The target is a coil containing protein from Bacteria.

Target sequence: MSEEVIKELEQRMAEIETLKSELWEQGQYDPMMEAEYWDCQIVIKQMKEGDQADVSDLEQKKHNGMIAAQQQIHKAAQEKK

Starting minibinder sequence: MSLIEENRRRSAELLAKAYVRYRRESSPAAKRRLTEHVVTAAFASGSEDELRDDLAELPPDERRAFEAAFDRYRRAA

Computed backbone of the complex, before any changes:
């Protein structure tokens, strides 16, 4: 398994964390950024452990993160009415 | 262009290049996950043409999977 692609995915996760923190301070949210962060971690685990890797905890975190972002978008839209 | 839109475009570019560069070393499950995210990000950012350029060297069956996903999103729009 190439460590180079894993390093690139970890680098992407770090970029998302920085951008997400900045956007959330501004009240901006994106479920797709949540999905990408966890999809990167899922892919890394699958590359390290193979297709049989247990990614159920990571998929739950992906789902929860996307829902939380969607709820914040919905709440922000209602407050602007 | 908003920061969110710019990030979605960067996601499509980076993940597509990672897919192409490392597809032979990636498990089938990892490739499927990358494909899904790449197409979603490219469609959301309007960067489908750039993605096609990044994917041009893939075998036809892999290119067809990406094109089928684009067609689904295009019809839904």
């Amino acid at each position: 398994m190439s460590e180079e692609v894993i390093k690139e995915l970890e680098q992407r996760m770090a970029e998302i964390e920085t951008l997400k923190s900045e956007l959330w301070e501004q009240g901006q949210y994106d479920p797709m950024m949540e999905a990408e962060y966890w999809d990167c971690q899922i892919v890394i685990k699958q590359m390290k452990e193979g297709d049989q890797a247990d990614v159920s905890d990571l998929e739950q975190k992906k789902h929860n993160g996307m829902i939380a972002a969607q709820q914040q978008i919905h709440k922000a839209a209602q407050e602007k009415k | 262009m908003s920061l969110i839109e710019e990030n979605r475009r960067r996601s499509a570019e980076l993940l597509a290049k990672a897919y192409v560069r490392y597809r032979r070393e990636s498990s089938p499950a990892a490739k499927r996950r990358l494909t899904e995210h790449v197409v979603t990000a490219a469609f959301a950012s309007g960067s489908e043409d750039e993605l096609r350029d990044d994917l041009a060297e893939l075998p036809p069956d892999e290119r067809r999977a990406f094109e089928a996903a684009f067609d689904r999103y295009r019809r839904a729009a």

All structures and binding outcomes described here come from computation, not from experiment.

## Step 1: P28H/A29Y

At the start of binder helix 2, Pro28 grazes target Asp51, while Ala29 rests against it and forms a backbone hydrogen bond to it. Predicted affinity decreases with these replacements, so the starting design remains the baseline. His28 makes no stable contact, and Tyr29 touches Asp51 without the hydrogen bond. Losing that bond may explain the decline, although neither replacement is tested alone.

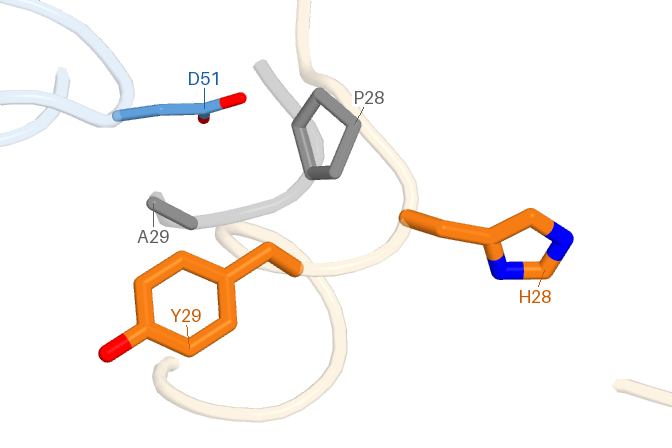
P28H/A29Y near target Asp51, with old side chains in gray, new ones in orange and target residues in blue. Each close-up shows one of several predicted models, with close polar atoms joined by dashes; the discussion ignores those that don't recur across predictions.

## Step 2: H37Q/A44E

In binder helix 2, His37 contacts target Ala35 and Glu36 and hydrogen bonds to Asp39, while Ala44 lies against target Met32. Computed binding goes down sharply, and the pair is discarded. The variant cannot be placed reliably, so its contacts are unknown. One possible cause is the cost of putting a charged glutamate against the nonpolar Met32.

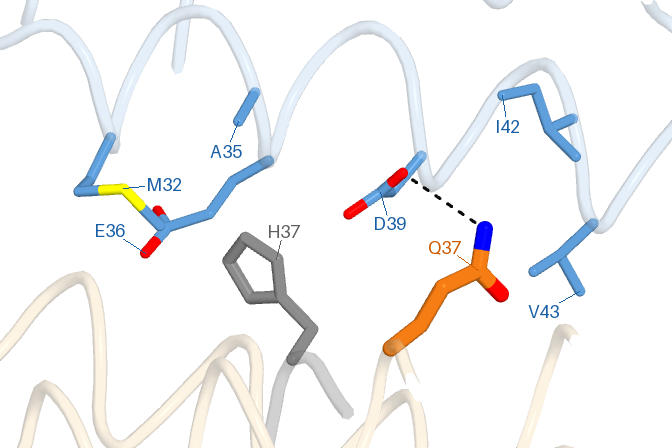
H37Q with target residues including Ala35, Glu36 and Asp39.

## Step 3: L3R

Leu3, early in binder helix 1, sits against target Leu23. The arginine variant is superior by the score and becomes the baseline. Arg3 keeps the Leu23 contact and adds a salt bridge to target Glu22, though binder Tyr22 loses touch with target Val5. Arginine probably suits this site because its hydrocarbon stem stands in for leucine while its charged tip reaches the neighboring acid.

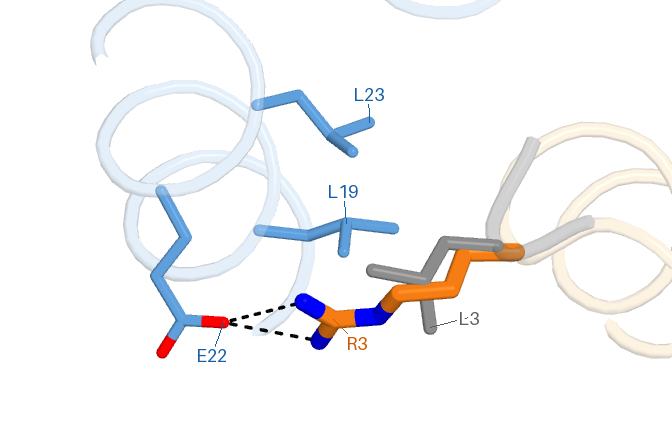
L3R with target Leu19, Glu22 and Leu23.

## Step 4: R10M/R21K

In binder helix 1, Arg10 forms a salt bridge with target Glu15 but lies against the like-charged target Arg12. Binder Arg21 pairs with target Glu8. Predicted binding is reduced, and the baseline stands. Met10 only brushes Arg12, while Lys21 bridges to target Glu4 and Glu8 and touches Val5. The lost Glu15 bridge may outweigh both these gains and the relief of charge repulsion.

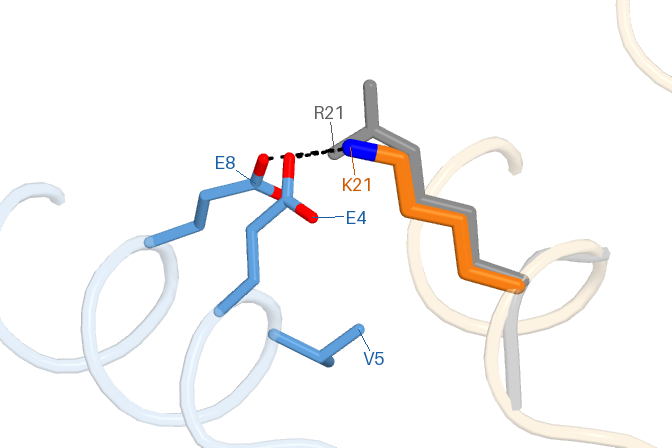
R21K with target Glu4, Val5 and Glu8.

## Step 5: I4Y/N7V

Ile4 of binder helix 1 contacts target Asp30, and binder Asn7 hydrogen bonds to target Arg12 while touching Leu19. The pair is computed to be strongly unfavorable and is dropped. Tyr4 hydrogen bonds to Asp30 and reaches target Met33. Val7 keeps the Leu19 contact and a backbone hydrogen bond to Arg12, but its side chain cannot hydrogen bond. That loss, the bulk of tyrosine, or both could be responsible.

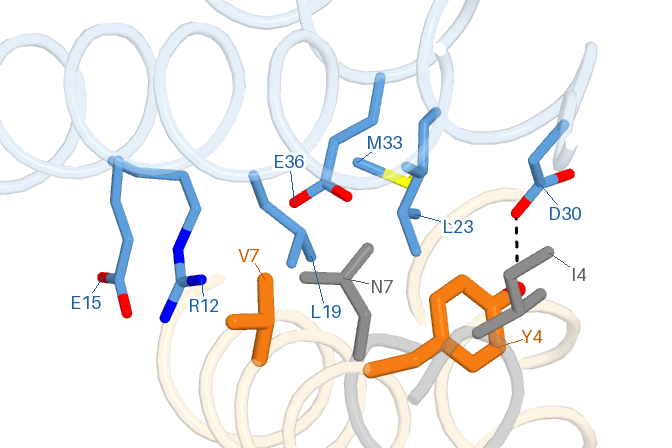
I4Y/N7V with target residues including Arg12, Leu19, Asp30 and Met33.

## Step 6: E25Q/S26M

Glu25, at the end of binder helix 1, only skims target Met1 and Ser2, and Ser26 in the binder loop has no consistent partner. Predicted affinity increases, and both replacements join the baseline. Gln25 lies against Met1 and hydrogen bonds to the Ser2 backbone, Met26 meets target Met47, and binder Tyr22 gains contact with target Glu4 and Val5. The benefit plausibly comes from engaging two nearly idle positions, though their shares cannot be separated.

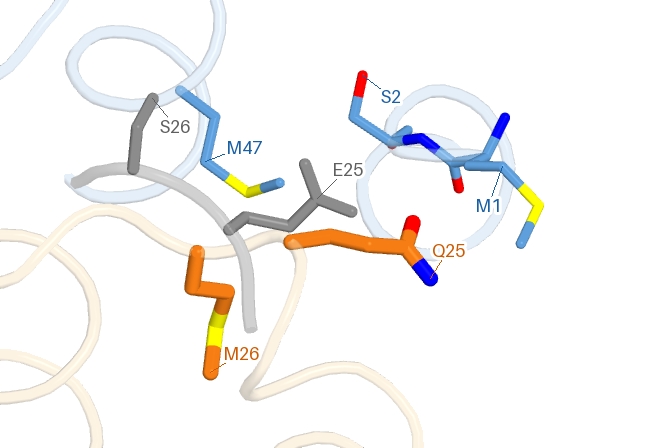
E25Q/S26M with target Met1, Ser2 and Met47.

## Step 7: R8Q/L14F

On binder helix 1, Arg8 forms a salt bridge with target Asp30 and touches Met32, while Leu14 leans on target Arg12. The variant is far inferior by the score and is not kept. Gln8 retains only a hydrogen bond to Asp30, whereas Phe14 spreads over target Glu8, Leu9 and Arg12. The missing salt bridge is a likely cost, but the larger ring may also fit poorly.

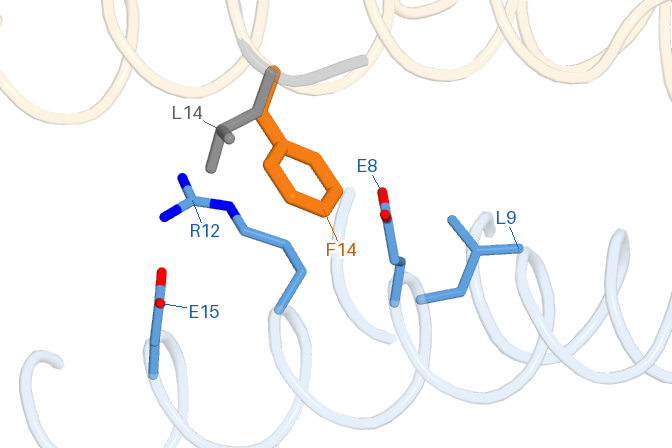
L14F with target Glu8, Leu9, Arg12 and Glu15.

## Step 8: I4K

Binder Ile4, which rests on target Asp30, becomes lysine. Computed binding goes down steeply, and isoleucine stays. No dependable bound arrangement emerges. Although a positive charge beside an aspartate looks complementary, the result suggests that a compact nonpolar side chain matters more here.

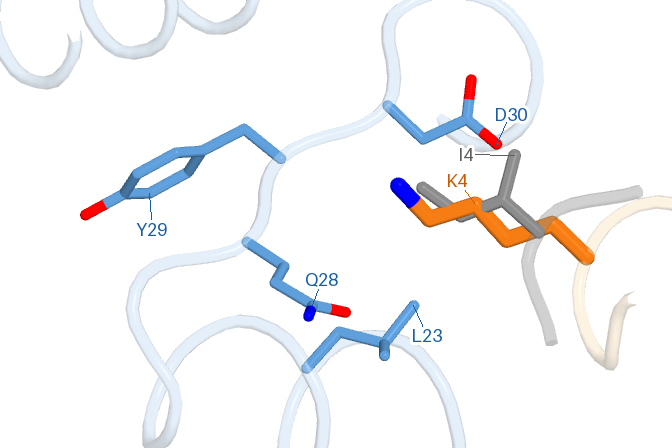
I4K with target Leu23, Gln28, Tyr29 and Asp30.

## Step 9: I4E

The same binder Ile4, next to target Asp30, becomes glutamate. Predicted binding is greatly reduced, leaving the baseline as it is, and the placement is again uncertain. Repulsion from Asp30 could not also account for the lysine result, so loss of isoleucine's nonpolar fit is the simpler inference.

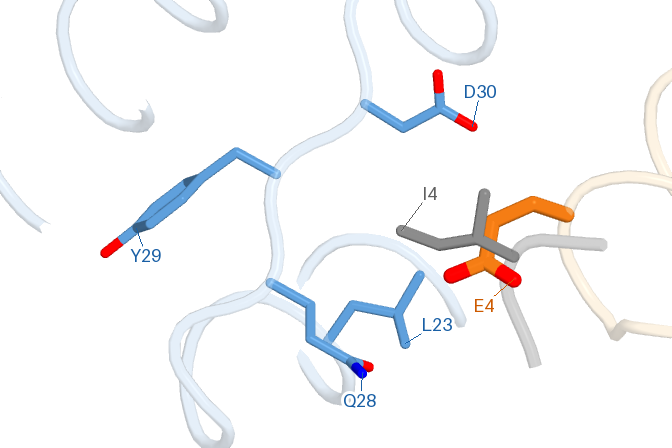
I4E with target Leu23, Gln28, Tyr29 and Asp30.

## Step 10: Y22L

Tyr22 of binder helix 1 lies across target Glu4, Val5 and Glu8 and hydrogen bonds to Glu8. With leucine, predicted affinity decreases markedly, so tyrosine is retained. Leu22 touches target Val5 and Met47 but neither glutamate, and contacts rearrange along helix 1. The site appears to need tyrosine's combination of a broad ring and a hydroxyl group.

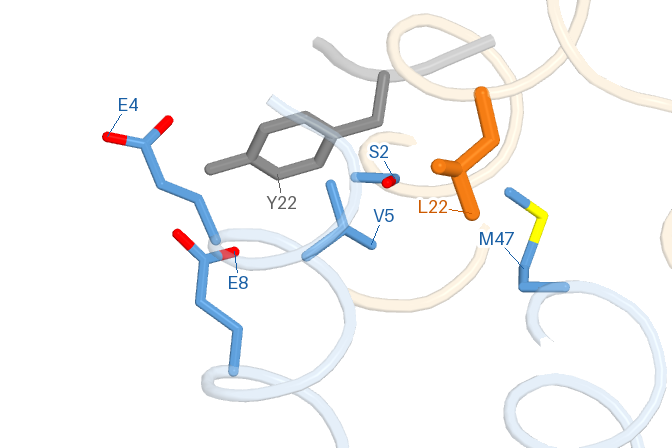
Y22L with target residues including Glu4, Val5, Glu8 and Met47.

## Step 11: L34K/A41V

In binder helix 2, Leu34 and Ala41 make only glancing contact with target Val43 and Met32, respectively. These replacements are computed to be highly unfavorable and are set aside. The binder shifts on the target, with Lys34 bridging to target Asp39 near the like-charged Lys62, and Val41 resting on Met32. The new charge may pull the binder out of position, since helix 1 also exchanges several contacts.

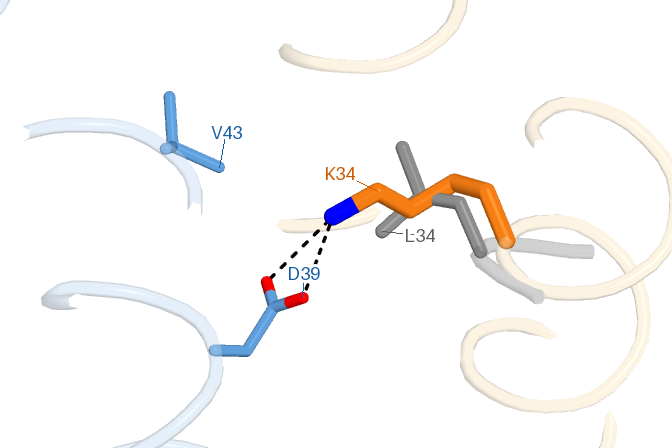
L34K with target Asp39 and Val43.

## Step 12: R8F/Q25S

Binder Arg8 pairs with target Asp30 and touches Met32, while binder Gln25 engages target Met1 and the Ser2 backbone. Computed binding goes down by a wide margin, and neither replacement is kept. The complex is too uncertain to assign contacts. As in step 7, removal of the Arg8 charge is a plausible cause, though serine may also be too short to reach the target's N-terminus.

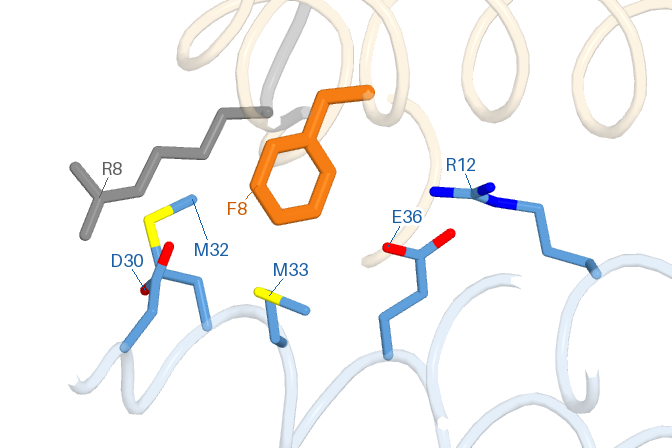
R8F with target residues including Asp30, Met32 and Met33.

## Step 13: R3I/R33H

Binder Arg3 bridges to target Glu22 and touches Leu23. Arg33 of binder helix 2 lies on target Asp39, Ile42 and Val43, forming salt bridges with Asp39 and Glu59 near Lys62. This variant is inferior by the score, so both arginines remain. Ile3 contacts target Leu19 and Leu23, and His33 keeps the packing and hydrogen bonds to Asp39. Both positions give up their salt bridges, which probably accounts for the decline.

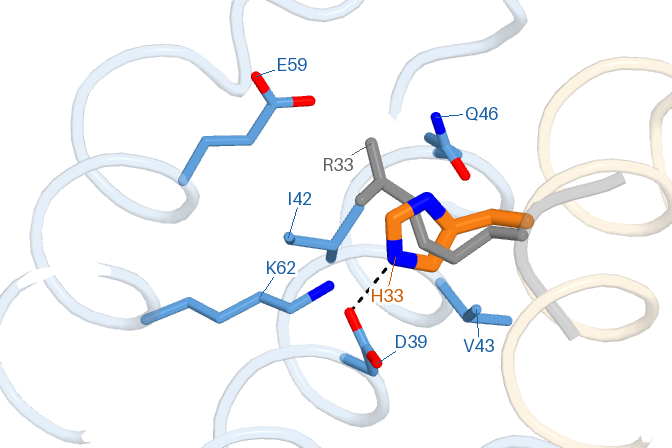
R33H with target residues including Asp39, Ile42, Val43 and Glu59.

## Step 14: H37M/T40S

On binder helix 2, His37 touches target Ala35 and Glu36 and hydrogen bonds to Asp39, while Thr40 contacts target Met32. Predicted binding is improved, and the pair enters the baseline. Met37 lies against target Asp39 and Cys40, Ser40 scarcely reaches Met32, and binder Gln25 gains a hydrogen bond to the backbone of target Met1. Flexible methionine may fit this surface better, but several contacts disappear elsewhere, and the contacts do not fully explain the gain.

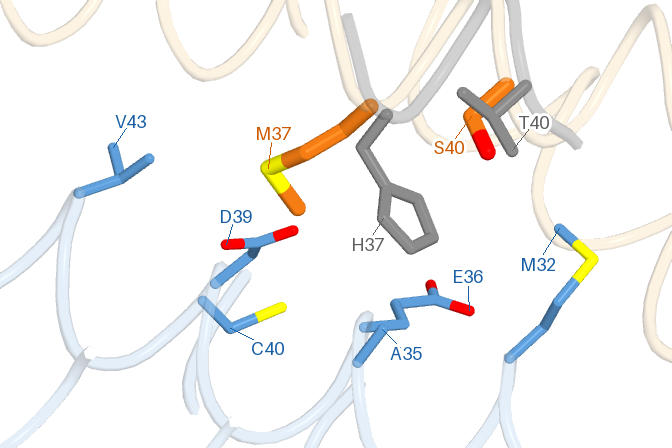
H37M/T40S with target residues including Met32, Asp39 and Cys40.

## Step 15: R3A/M37L

Binder Arg3 engages target Glu22 and Leu23, and binder Met37 contacts target Asp39 and Cys40. Predicted affinity decreases substantially, and the baseline holds. Ala3 has no salt bridge and hardly reaches Leu23, while Leu37 touches target Glu36 and Asp39 but not Cys40. Both shorter side chains lose a partner, so either could contribute.

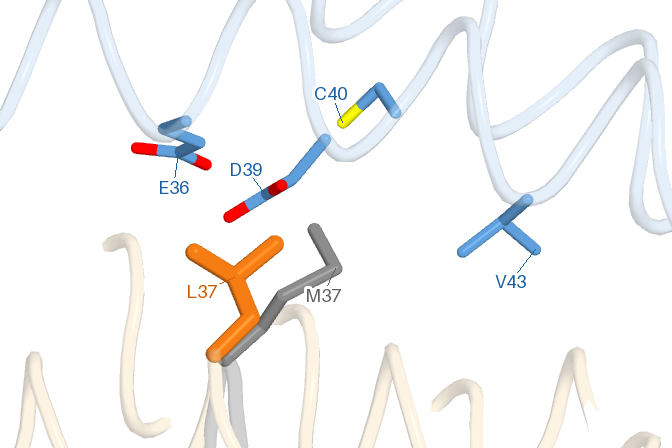
M37L with target Glu36, Asp39, Cys40 and Val43.

## Step 16: L34K

Binder Leu34, in marginal contact with target Val43, becomes lysine, this time without A41V. Predicted binding is severely reduced, and leucine is kept. The variant has no reliable placement, but it shows that lysine alone suffices for a large loss like that in step 11. Leu34 may support the binder's own helix packing or occupy a space that tolerates charge poorly.

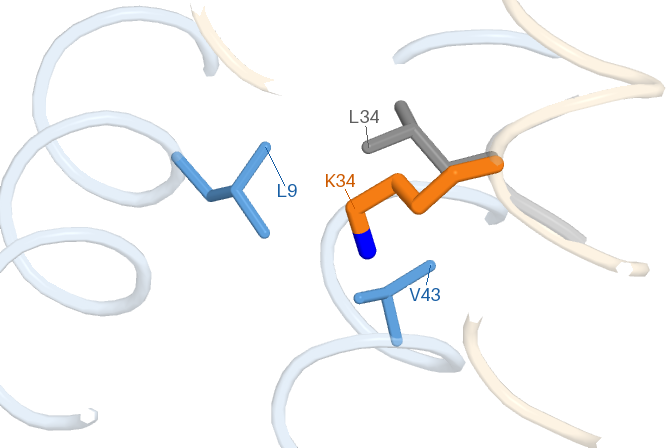
L34K with target Leu9 and Val43.

## Final design and target preferences

The best design carries L3R/E25Q/S26M/H37M/T40S. It is far superior to the starting design by the score, and its interface is predicted with confidence.

Final sequence: MSRIEENRRRSAELLAKAYVRYRRQMSPAAKRRLTEMVVSAAFASGSEDELRDDLAELPPDERRAFEAAFDRYRRAA

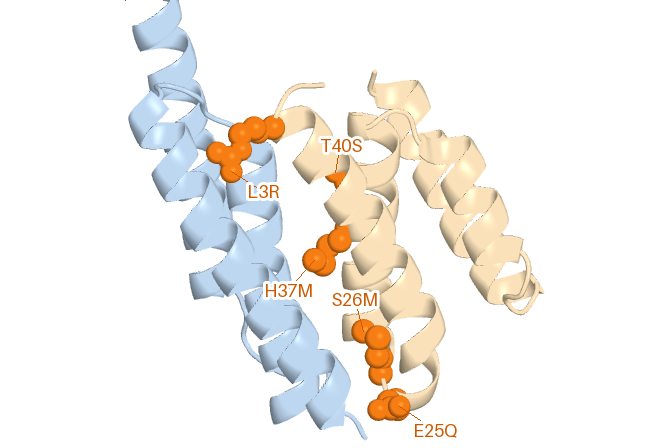
The final complex, with the target in pale blue, the binder in pale orange and side chains that differ from the start as orange spheres.

The predictions favor a binder that meets this acidic surface with arginines. Binder Arg3, Arg8, Arg10 and Arg21 pair with target Glu22, Asp30, Glu15 and Glu8, respectively, and binder Arg33 pairs with target Asp39 and Glu59. Of these, only Arg3 is tested in isolation. Hydrogen bonds complement them, from binder Asn7 and Ser11 to target Arg12, from binder Gln25 to the target's N-terminal backbone, and from binder Ser27 and Ala29 to target Asp51.

Single replacements support keeping nonpolar Ile4 and Leu34 and the aromatic, hydrogen-bonding Tyr22 in the binder. Paired replacements suggest flexible methionines at binder positions 26 and 37, facing target Met47 and Cys40, and small alanines at binder positions 29 and 44.

The predictions disfavor either charge at binder position 4, lysine at 34, leucine at 22, and variants that trade a salt-bridging arginine for a neutral residue, even when new contacts form in exchange.